# Fitting a nanobody to a TIGR02450 family Trp-rich protein

This site on the TIGR02450 family Trp-rich protein poses a mixed chemical problem. Its strands expose leucines among charged side chains, so a binder has to cover a greasy patch while accommodating nearby charges and backbone groups that need hydrogen bonds. All structures and outcomes here are computed predictions, and none comes from an assay.

Target sequence: MNRLNPRKLLLSKWTAAHPQRREKHFLVTELFCDEEGTVLDIELQAVLTRRCQRLSWQTLQNDSEWRMGWR

Starting nanobody (VHH): QVQLQESGGGLVQAGGSLRLSCAASGNIYSISAAGWYRQAPGKEREFVAGITDEGTMYADSVKGRFTISRDNAKNTVYLQMNSLKPEDTAVYYCAATLEGSARQYWGQGTQVTVSS

Computed backbone of the complex, before any changes:
């Protein structure tokens, strides 16, 4: 399990452990917070295709699917 | 509260340069991470450049032509745009996270128009 501070996820680099659609390297391009400032979701952008998806920030805690950095 | 204000946009001929500024106002915090994004008509907003304590990063389409920088004393982030192309025409948005908050703040956007 990746130990993360969601407040520090913006512009962090990620690698999918199981790349699909030629999408291996990703960048967190947006954070989405509730009214109290708690991070809920992120926007994760595939570097090669520029495709974006909105995910719960906790998705990146799964170290069987996500690795920190561009590897 | 905290507001980001972009400035420096405008009309410029291809090959020209512009410098965008993004100033945080109404706060006493440092900028923790900041980025520039752009959206052309009919297209999705795309990442352009970002800066954190770990360094800078750029979209491939602007690498070598654009430079992001910041002045922490002024709580201001800059985007120097050189060798501008008509494809760079878009509304440019600044977004930032401030120290002590996880909330990402967005500016209202500034129009950049590059004529051929």
């Amino acid at each position: 399990m990746n130990r993360l501070n969601p407040r520090k996820l913006l512009l962090s680099k990620w690698t999918a452990a199981h790349p699909q659609r030629r999408e291996k390297h990703f960048l967190v391009t947006e954070l989405f917070c509730d009214e109290e400032g708690t991070v809920l979701d992120i926007e994760l952008q595939a570097v090669l295709t520029r495709r974006c998806q909105r995910l719960s920030w906790q998705t990146l805690q799964n170290d069987s699917e996500w690795r920190m950095g561009w590897r | 509260q905290v507001q980001l204000q972009e400035s420096g946009g405008g009309l410029v001929q291809a090959g020209g340069s512009l410098r965008l500024s993004c100033a945080a106002s109404g706060n006493i915090y440092s900028i923790s991470a900041a980025g520039w994004y752009r959206q052309a008509p009919g297209k999705e907003r795309e990442f352009v450049a970002g800066i954190t304590d770990e360094g800078t990063m750029y979209a491939d389409s602007v690498k070598g032509r654009f430079t992001i920088s910041r002045d922490n004393a002024k709580n201001t982030v800059y985007l120097q745009m050189n060798s501008l192309k008509p494809e760079d025409t878009a509304v440019y948005y600044c977004a930032a996270t401030l120290e002590g908050s996880a909330r990402q703040y967005w500016g209202q956007g500034t129009q950049v128009t590059v004529s051929s």

Numbering is sequential along each chain and follows no antibody scheme. In the starting model, binder residues A33, F47, T52, M57, T97 and Q104 cover target leucines L10, L11 and L27. Framework residues R45 and E46 form salt bridges with target E30 and R50, respectively, while the binder's Y37, R103 and Q104 hydrogen-bond to the target backbone. Each mutant is made from, and compared with, the working design, meaning the best one so far.

## M57V

M57, in the binder's CDR2, lies against target L11 and L27. Valine here is expected to enhance affinity greatly, and this mutant becomes the working design. V57 keeps both leucine contacts and adds target W70. A short, branched side chain probably fits this hydrophobic patch with less flexibility to lose than methionine.

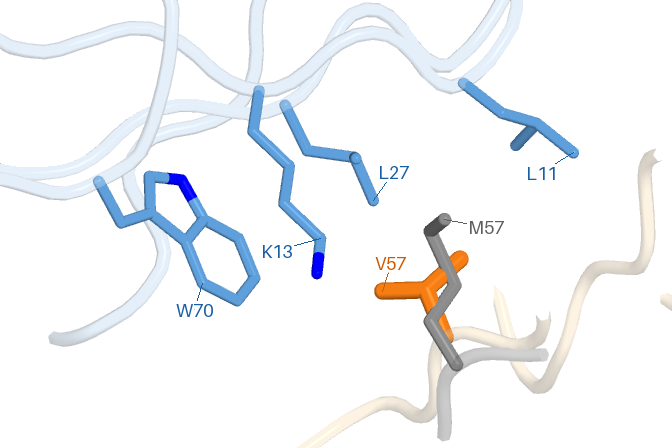
M57V beside target L11, K13, L27 and W70, with the old side chain gray, the new one orange and target residues blue. Each close-up shows one of several predicted models, with close polar atoms joined by dashes; the discussion ignores those that don't recur across predictions.

## A102F

A102 in CDR3 rests against target R7. With phenylalanine, expected affinity falls sharply, so alanine stays. F102 touches target R7 and G37, while binder Y37 gains packing with target T29 and binder Q104 gains a hydrogen bond to the target's L31 backbone. These added contacts do not explain the loss, though the ring may be awkward to accommodate beside the target's loops.

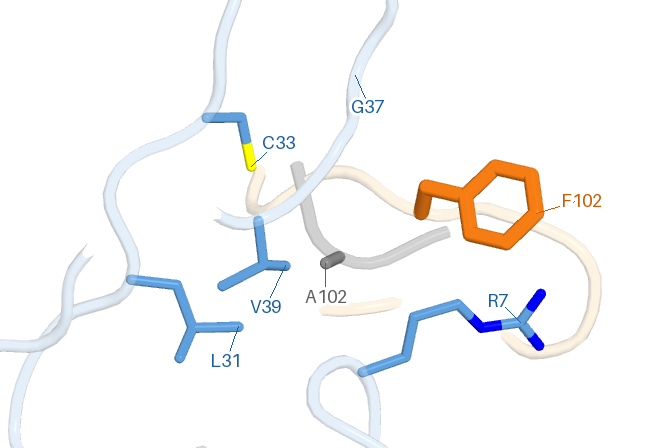
A102F with target R7, L31, C33, G37 and V39.

## A34I

A34 in CDR1 only grazes target L11. Isoleucine is expected to reduce affinity substantially and is dropped. The mutant cannot be placed reliably on the target, so any explanation is tentative, but the extra bulk may disturb the nanobody's own packing.

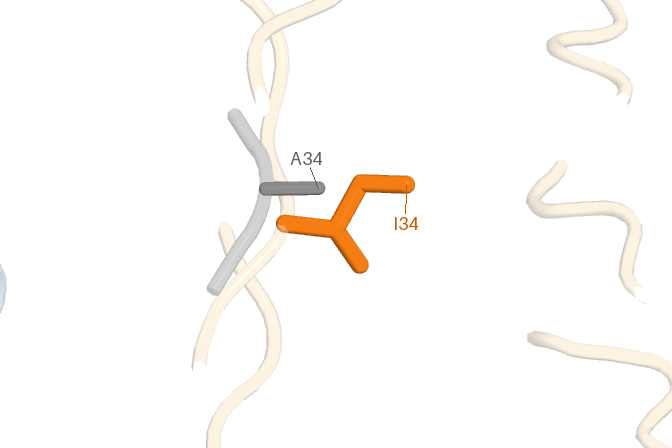
A34I, with no target residue near enough to draw.

## A102I

This substitution puts a branched aliphatic group where binder A102 meets target R7. It is expected to reduce affinity greatly, and no dependable binding geometry emerges. Together with the phenylalanine result, this suggests that the position has little room for bulk.

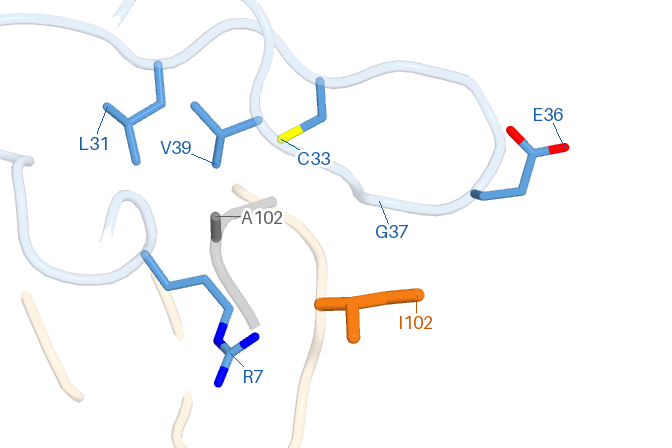
A102I overlaid on the earlier design's pose, with target R7, L31, C33, E36, G37 and V39.

## A33W + G50I

A33 in CDR1 and G50 in CDR2 lightly brush target L10 and L11, respectively. The pair is expected to reduce affinity severely and is discarded. The modelled complex is uncertain. Both substitutions add volume near the leucines, making crowding plausible, but neither can be blamed individually.

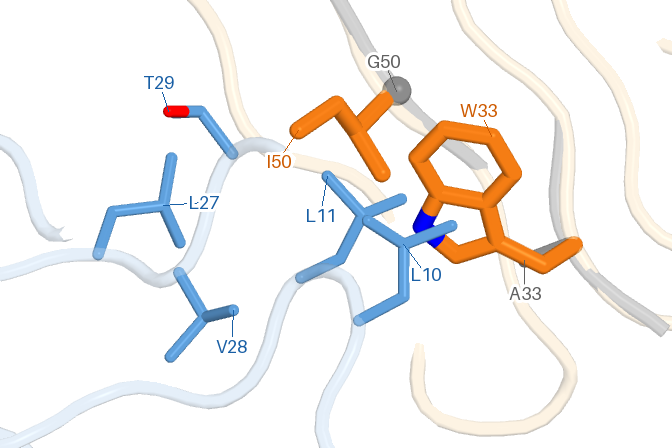
A33W + G50I overlaid on the earlier design's pose, with target L10, L11, L27, V28 and T29.

## Y29G

Y29 in CDR1 has no lasting contact with the target. Glycine is expected to leave affinity about the same, and the working design keeps tyrosine. G29 makes no stable contact either, consistent with a position outside the interface.

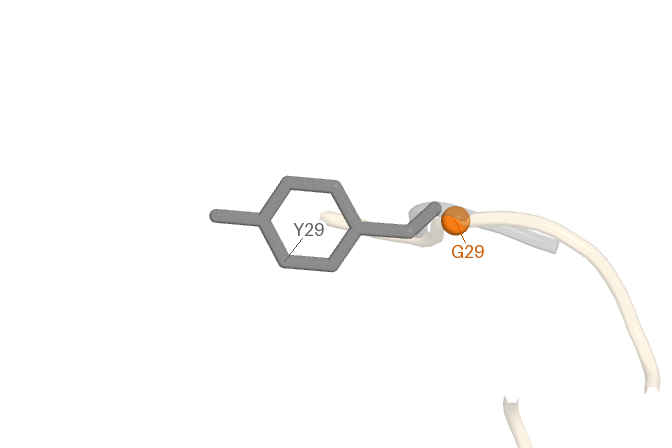
Y29G, with no target residue close enough to show.

## A102S

Serine adds a hydroxyl to binder A102, next to target R7. The substitution is expected to reduce affinity, though less than the larger replacements. S102 retains the R7 contact and hydrogen-bonds to the backbone of target G37. That bond may not repay the cost of stripping water from the hydroxyl, and alanine remains.

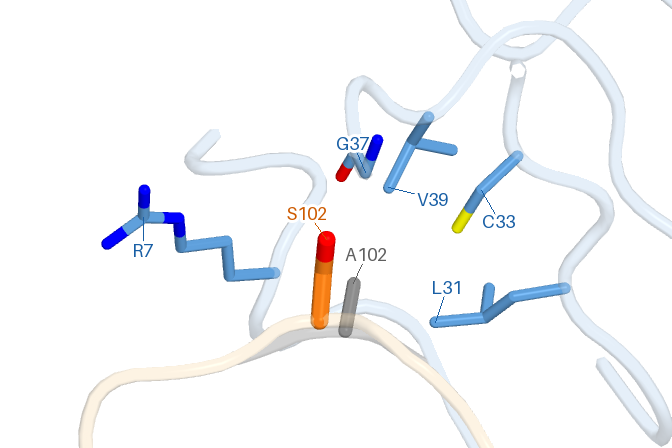
A102S with target R7, L31, C33, G37 and V39.

## Q104S

Q104 in CDR3 sits against target L10. Shortening it to serine is expected to reduce affinity, so glutamine is retained. S104 has no persistent target contact, probably because it cannot span the gap that glutamine does.

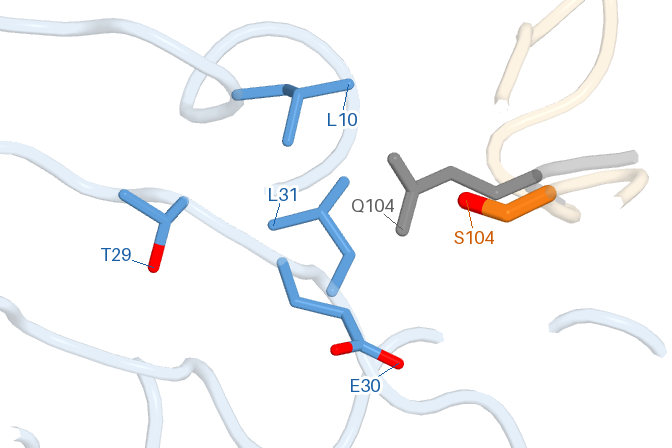
Q104S with target L10, T29, E30 and L31.

## G50S

Binder G50, in marginal contact with target L11, now changes alone. Serine is expected to reduce affinity sharply and is rejected. There is no trustworthy pose to inspect, but so large an effect from so small a group suggests that the position needs either glycine's lack of a side chain or its backbone freedom.

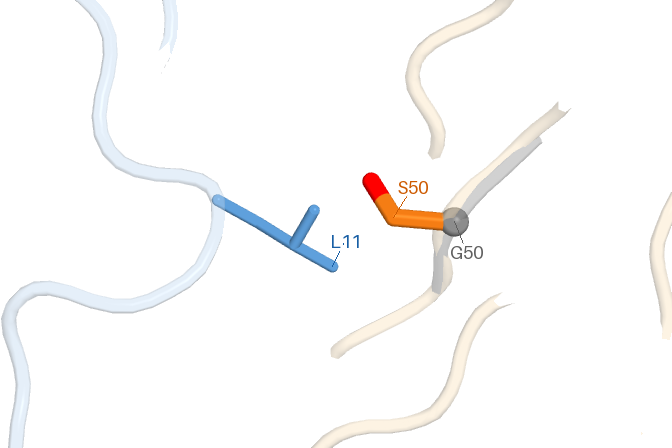
G50S overlaid on the earlier design's pose, with target L11.

## A33S + G50V

These substitutions add a hydroxyl at binder A33 and a branched group at G50, which skim target L10 and L11, respectively. Expected affinity drops steeply, and neither is kept. The binding arrangement is unresolved. Losing glycine could be enough, given G50S, although this pair does not separate the effects.

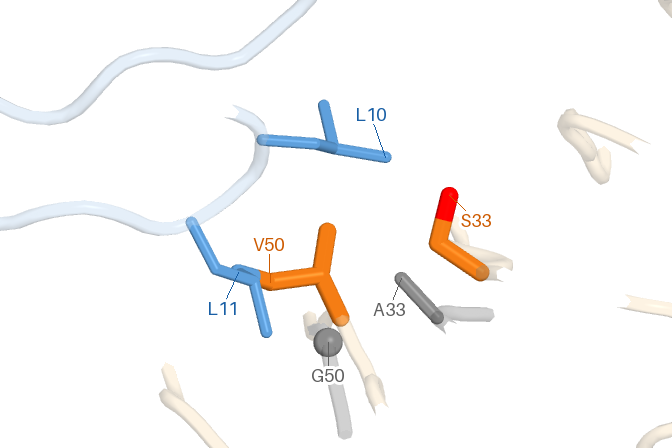
A33S + G50V with target L10 and L11.

## S101T + Q104R

In CDR3, S101 just reaches target R7, and Q104 contacts target L10. Together the substitutions are expected to reduce affinity greatly, so both are set aside. No reliable complex is predicted. Arginine may fit poorly in glutamine's place, or threonine's branching may strain the loop.

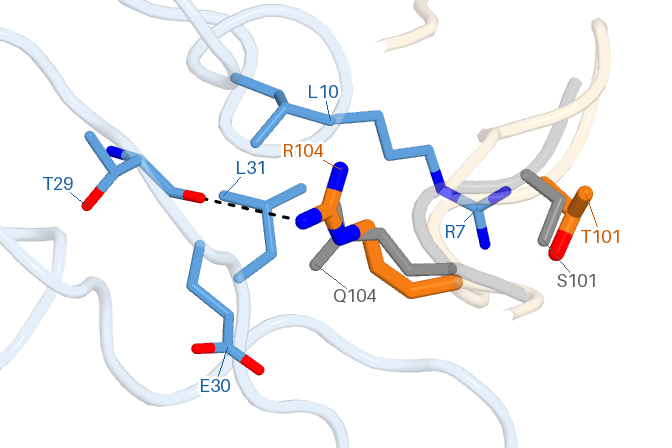
S101T + Q104R with target R7, L10, T29, E30 and L31.

## G50M

Methionine brings a flexible hydrophobic chain to binder G50, at the edge of contact with target L11. A large reduction in affinity is expected, again without a credible pose, and glycine stays. Polar and greasy replacements both fare badly, which points toward a constraint of space or backbone shape.

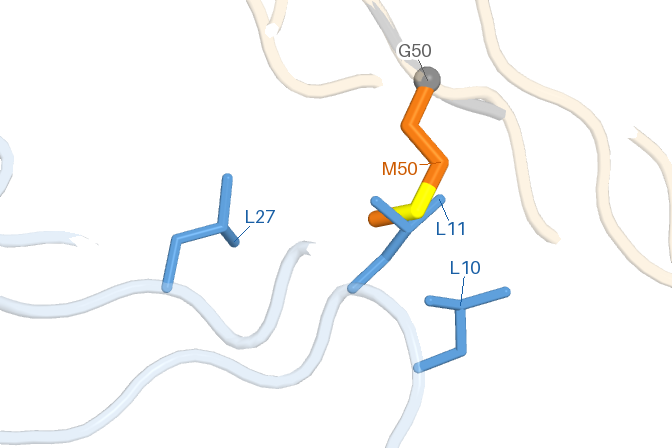
G50M overlaid on the earlier design's pose, with target L10, L11 and L27.

## S101G

Binder S101 makes only glancing contact with target R7. Glycine is expected to enhance affinity and joins the working design. G101 remains marginal to R7, but binder Q104 regains its hydrogen bond to the backbone of target L31. Glycine may let CDR3 settle more comfortably, although the same bond appears with A102F and cannot guarantee a gain.

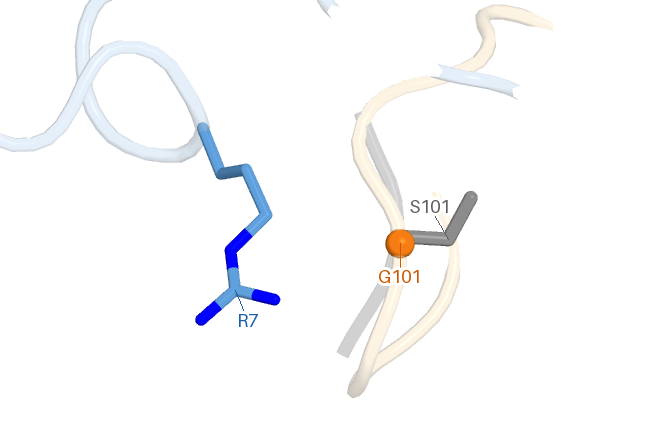
S101G with target R7.

## I28V + L98F

Neither I28 in CDR1 nor L98 in CDR3 contacts the target consistently. The pair is expected to enhance affinity, and both substitutions are carried forward. The new residues also lack steady contacts, but binder A33 now sits more firmly against target L10. An indirect effect on loop shape is plausible, with no way to apportion the credit.

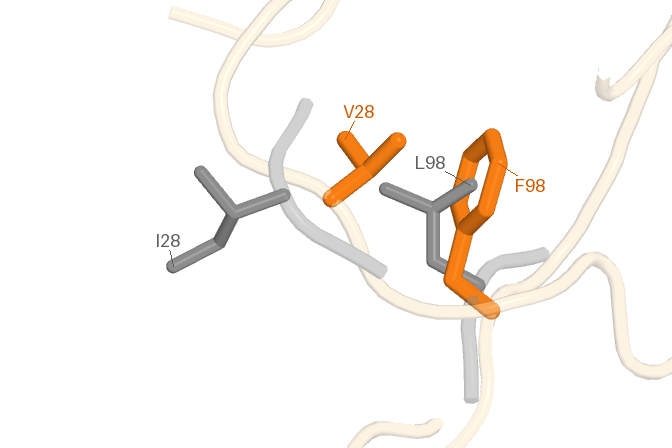
I28V + L98F, with no target residue within drawing range.

## S32A + A33S

In CDR1, S32 brushes target K8 and A33 leans on target L10. This mutant is expected to reduce affinity and is not adopted. A32 has no stable contact, and S33 only skims target L10 and L11. A hydroxyl may suit those leucines poorly, though losing the serine at position 32 could also matter.

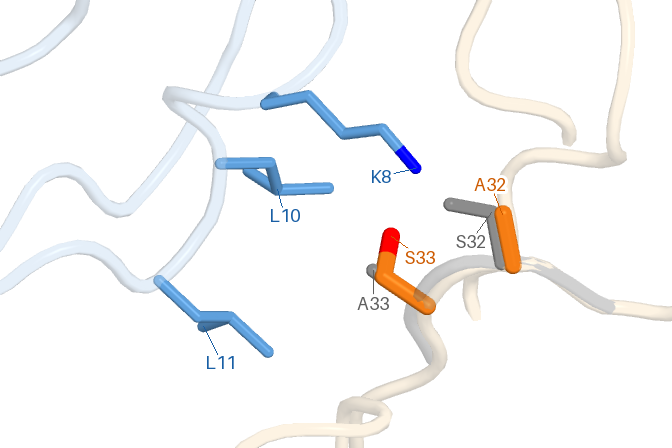
S32A + A33S with target K8, L10 and L11.

## Y29R

Arginine introduces a positive charge at binder Y29, which has no regular target partner. Expected affinity is essentially unchanged, so tyrosine remains. R29 finds no partner either, supporting the idea that this side chain matters little to the interface.

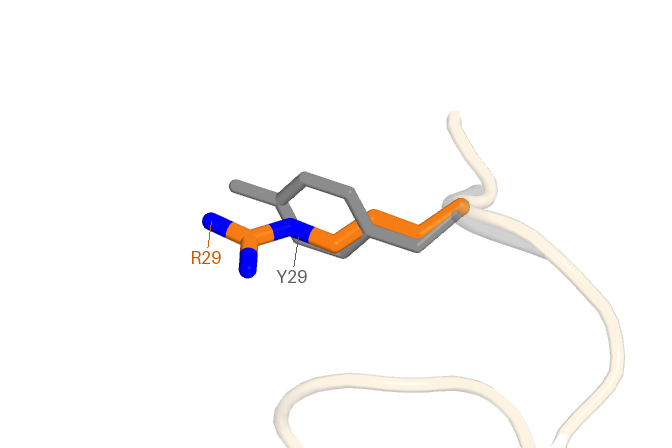
Y29R, with no target residue near enough to appear.

## S32R

Binder S32, in faint contact with target K8, is replaced by a much longer side chain. Arginine is expected to enhance affinity and enters the working design. R32 lies along target R7 and K8 and hydrogen-bonds to the R7 backbone. Binder Y37 also recovers packing with target T29, and binder E46 its salt bridge with target R50. Although arginine approaches two positive residues, its reach and backbone bond probably outweigh the repulsion.

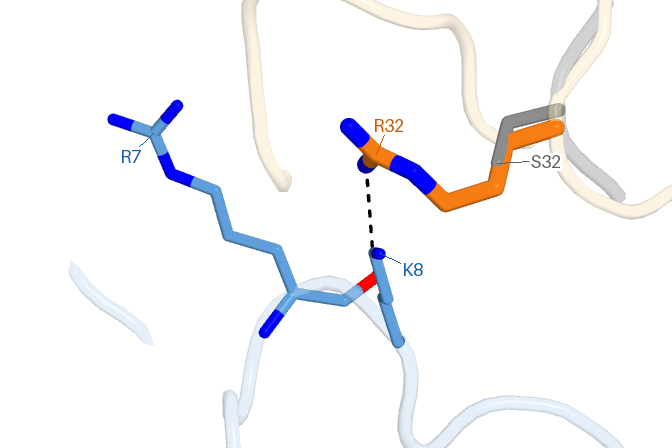
S32R with target R7 and K8.

## V57I

In the current working design, binder V57 rests on target L27. Isoleucine is expected to make little difference to affinity, and valine is kept. I57 touches target L11 and K13 as well as L27, so a wider footprint does not necessarily bring a predicted gain. Either branched residue seems to suit the patch.

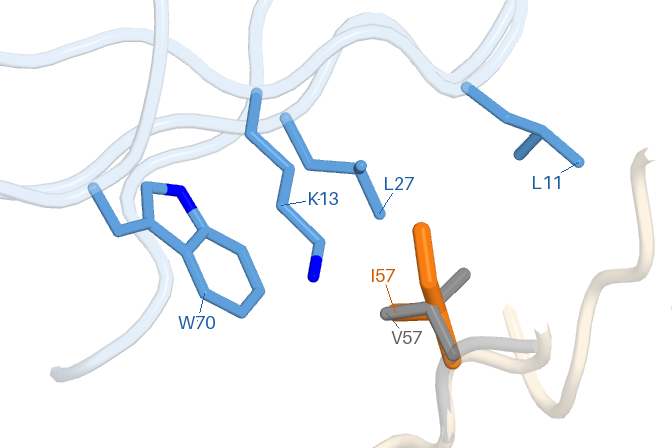
V57I with target L11, K13, L27 and W70.

## T52D

T52 in CDR2 contacts target L11. With aspartate, affinity is expected to stay about level, and the substitution is not carried forward. D52 preserves the L11 contact, while the salt bridge between binder E46 and target R50 disappears. The contacts do not explain why this costs so little.

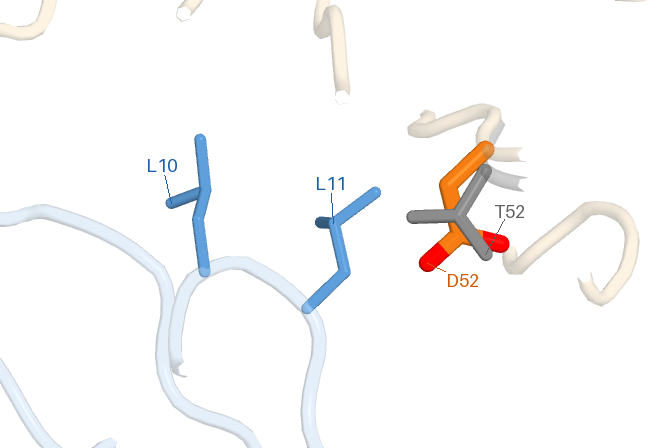
T52D with target L10 and L11.

## I28V + S32R + M57V + L98F + S101G

The best design overall combines these five substitutions. Together they are expected to enhance affinity greatly over the starting nanobody, and the interface is predicted with confidence.

Final sequence: QVQLQESGGGLVQAGGSLRLSCAASGNVYSIRAAGWYRQAPGKEREFVAGITDEGTVYADSVKGRFTISRDNAKNTVYLQMNSLKPEDTAVYYCAATFEGGARQYWGQGTQVTVSS

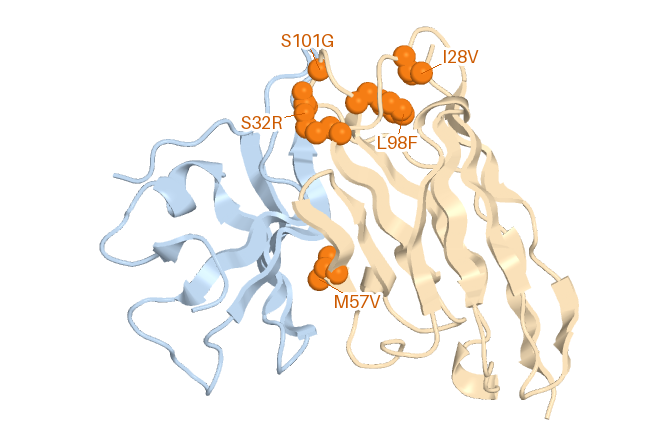
The whole final complex, with the target pale blue, the binder pale orange and side chains that differ from the start as orange spheres.

## What this target wants from a binder

The predictions favor close, compact coverage of target L10, L11 and L27. Binder A33, F47 and T52 supply much of it, along with valine or isoleucine at position 57. Around that patch, the final model has binder R45 and W106 against target E30, and binder E46 paired with target R50, although these framework residues are never varied.

Long polar side chains are favored where they can reach the target backbone: binder R32 to target R7, and binder Q104 to target L31. The unvaried binder residues Y37 and R103 add backbone bonds, the first to target T29 and the second to target D34 and E35. Binder G101 and the V28 and F98 pair appear to help indirectly, while position 29 tolerates very different residues.

On the binder, the predictions favor keeping glycine at 50 and alanine at 34 and 102, and probably at 33, which changes only in pairs. They argue against shortening Q104 to serine, and against adding bulk at those small residues merely because a target side chain lies nearby.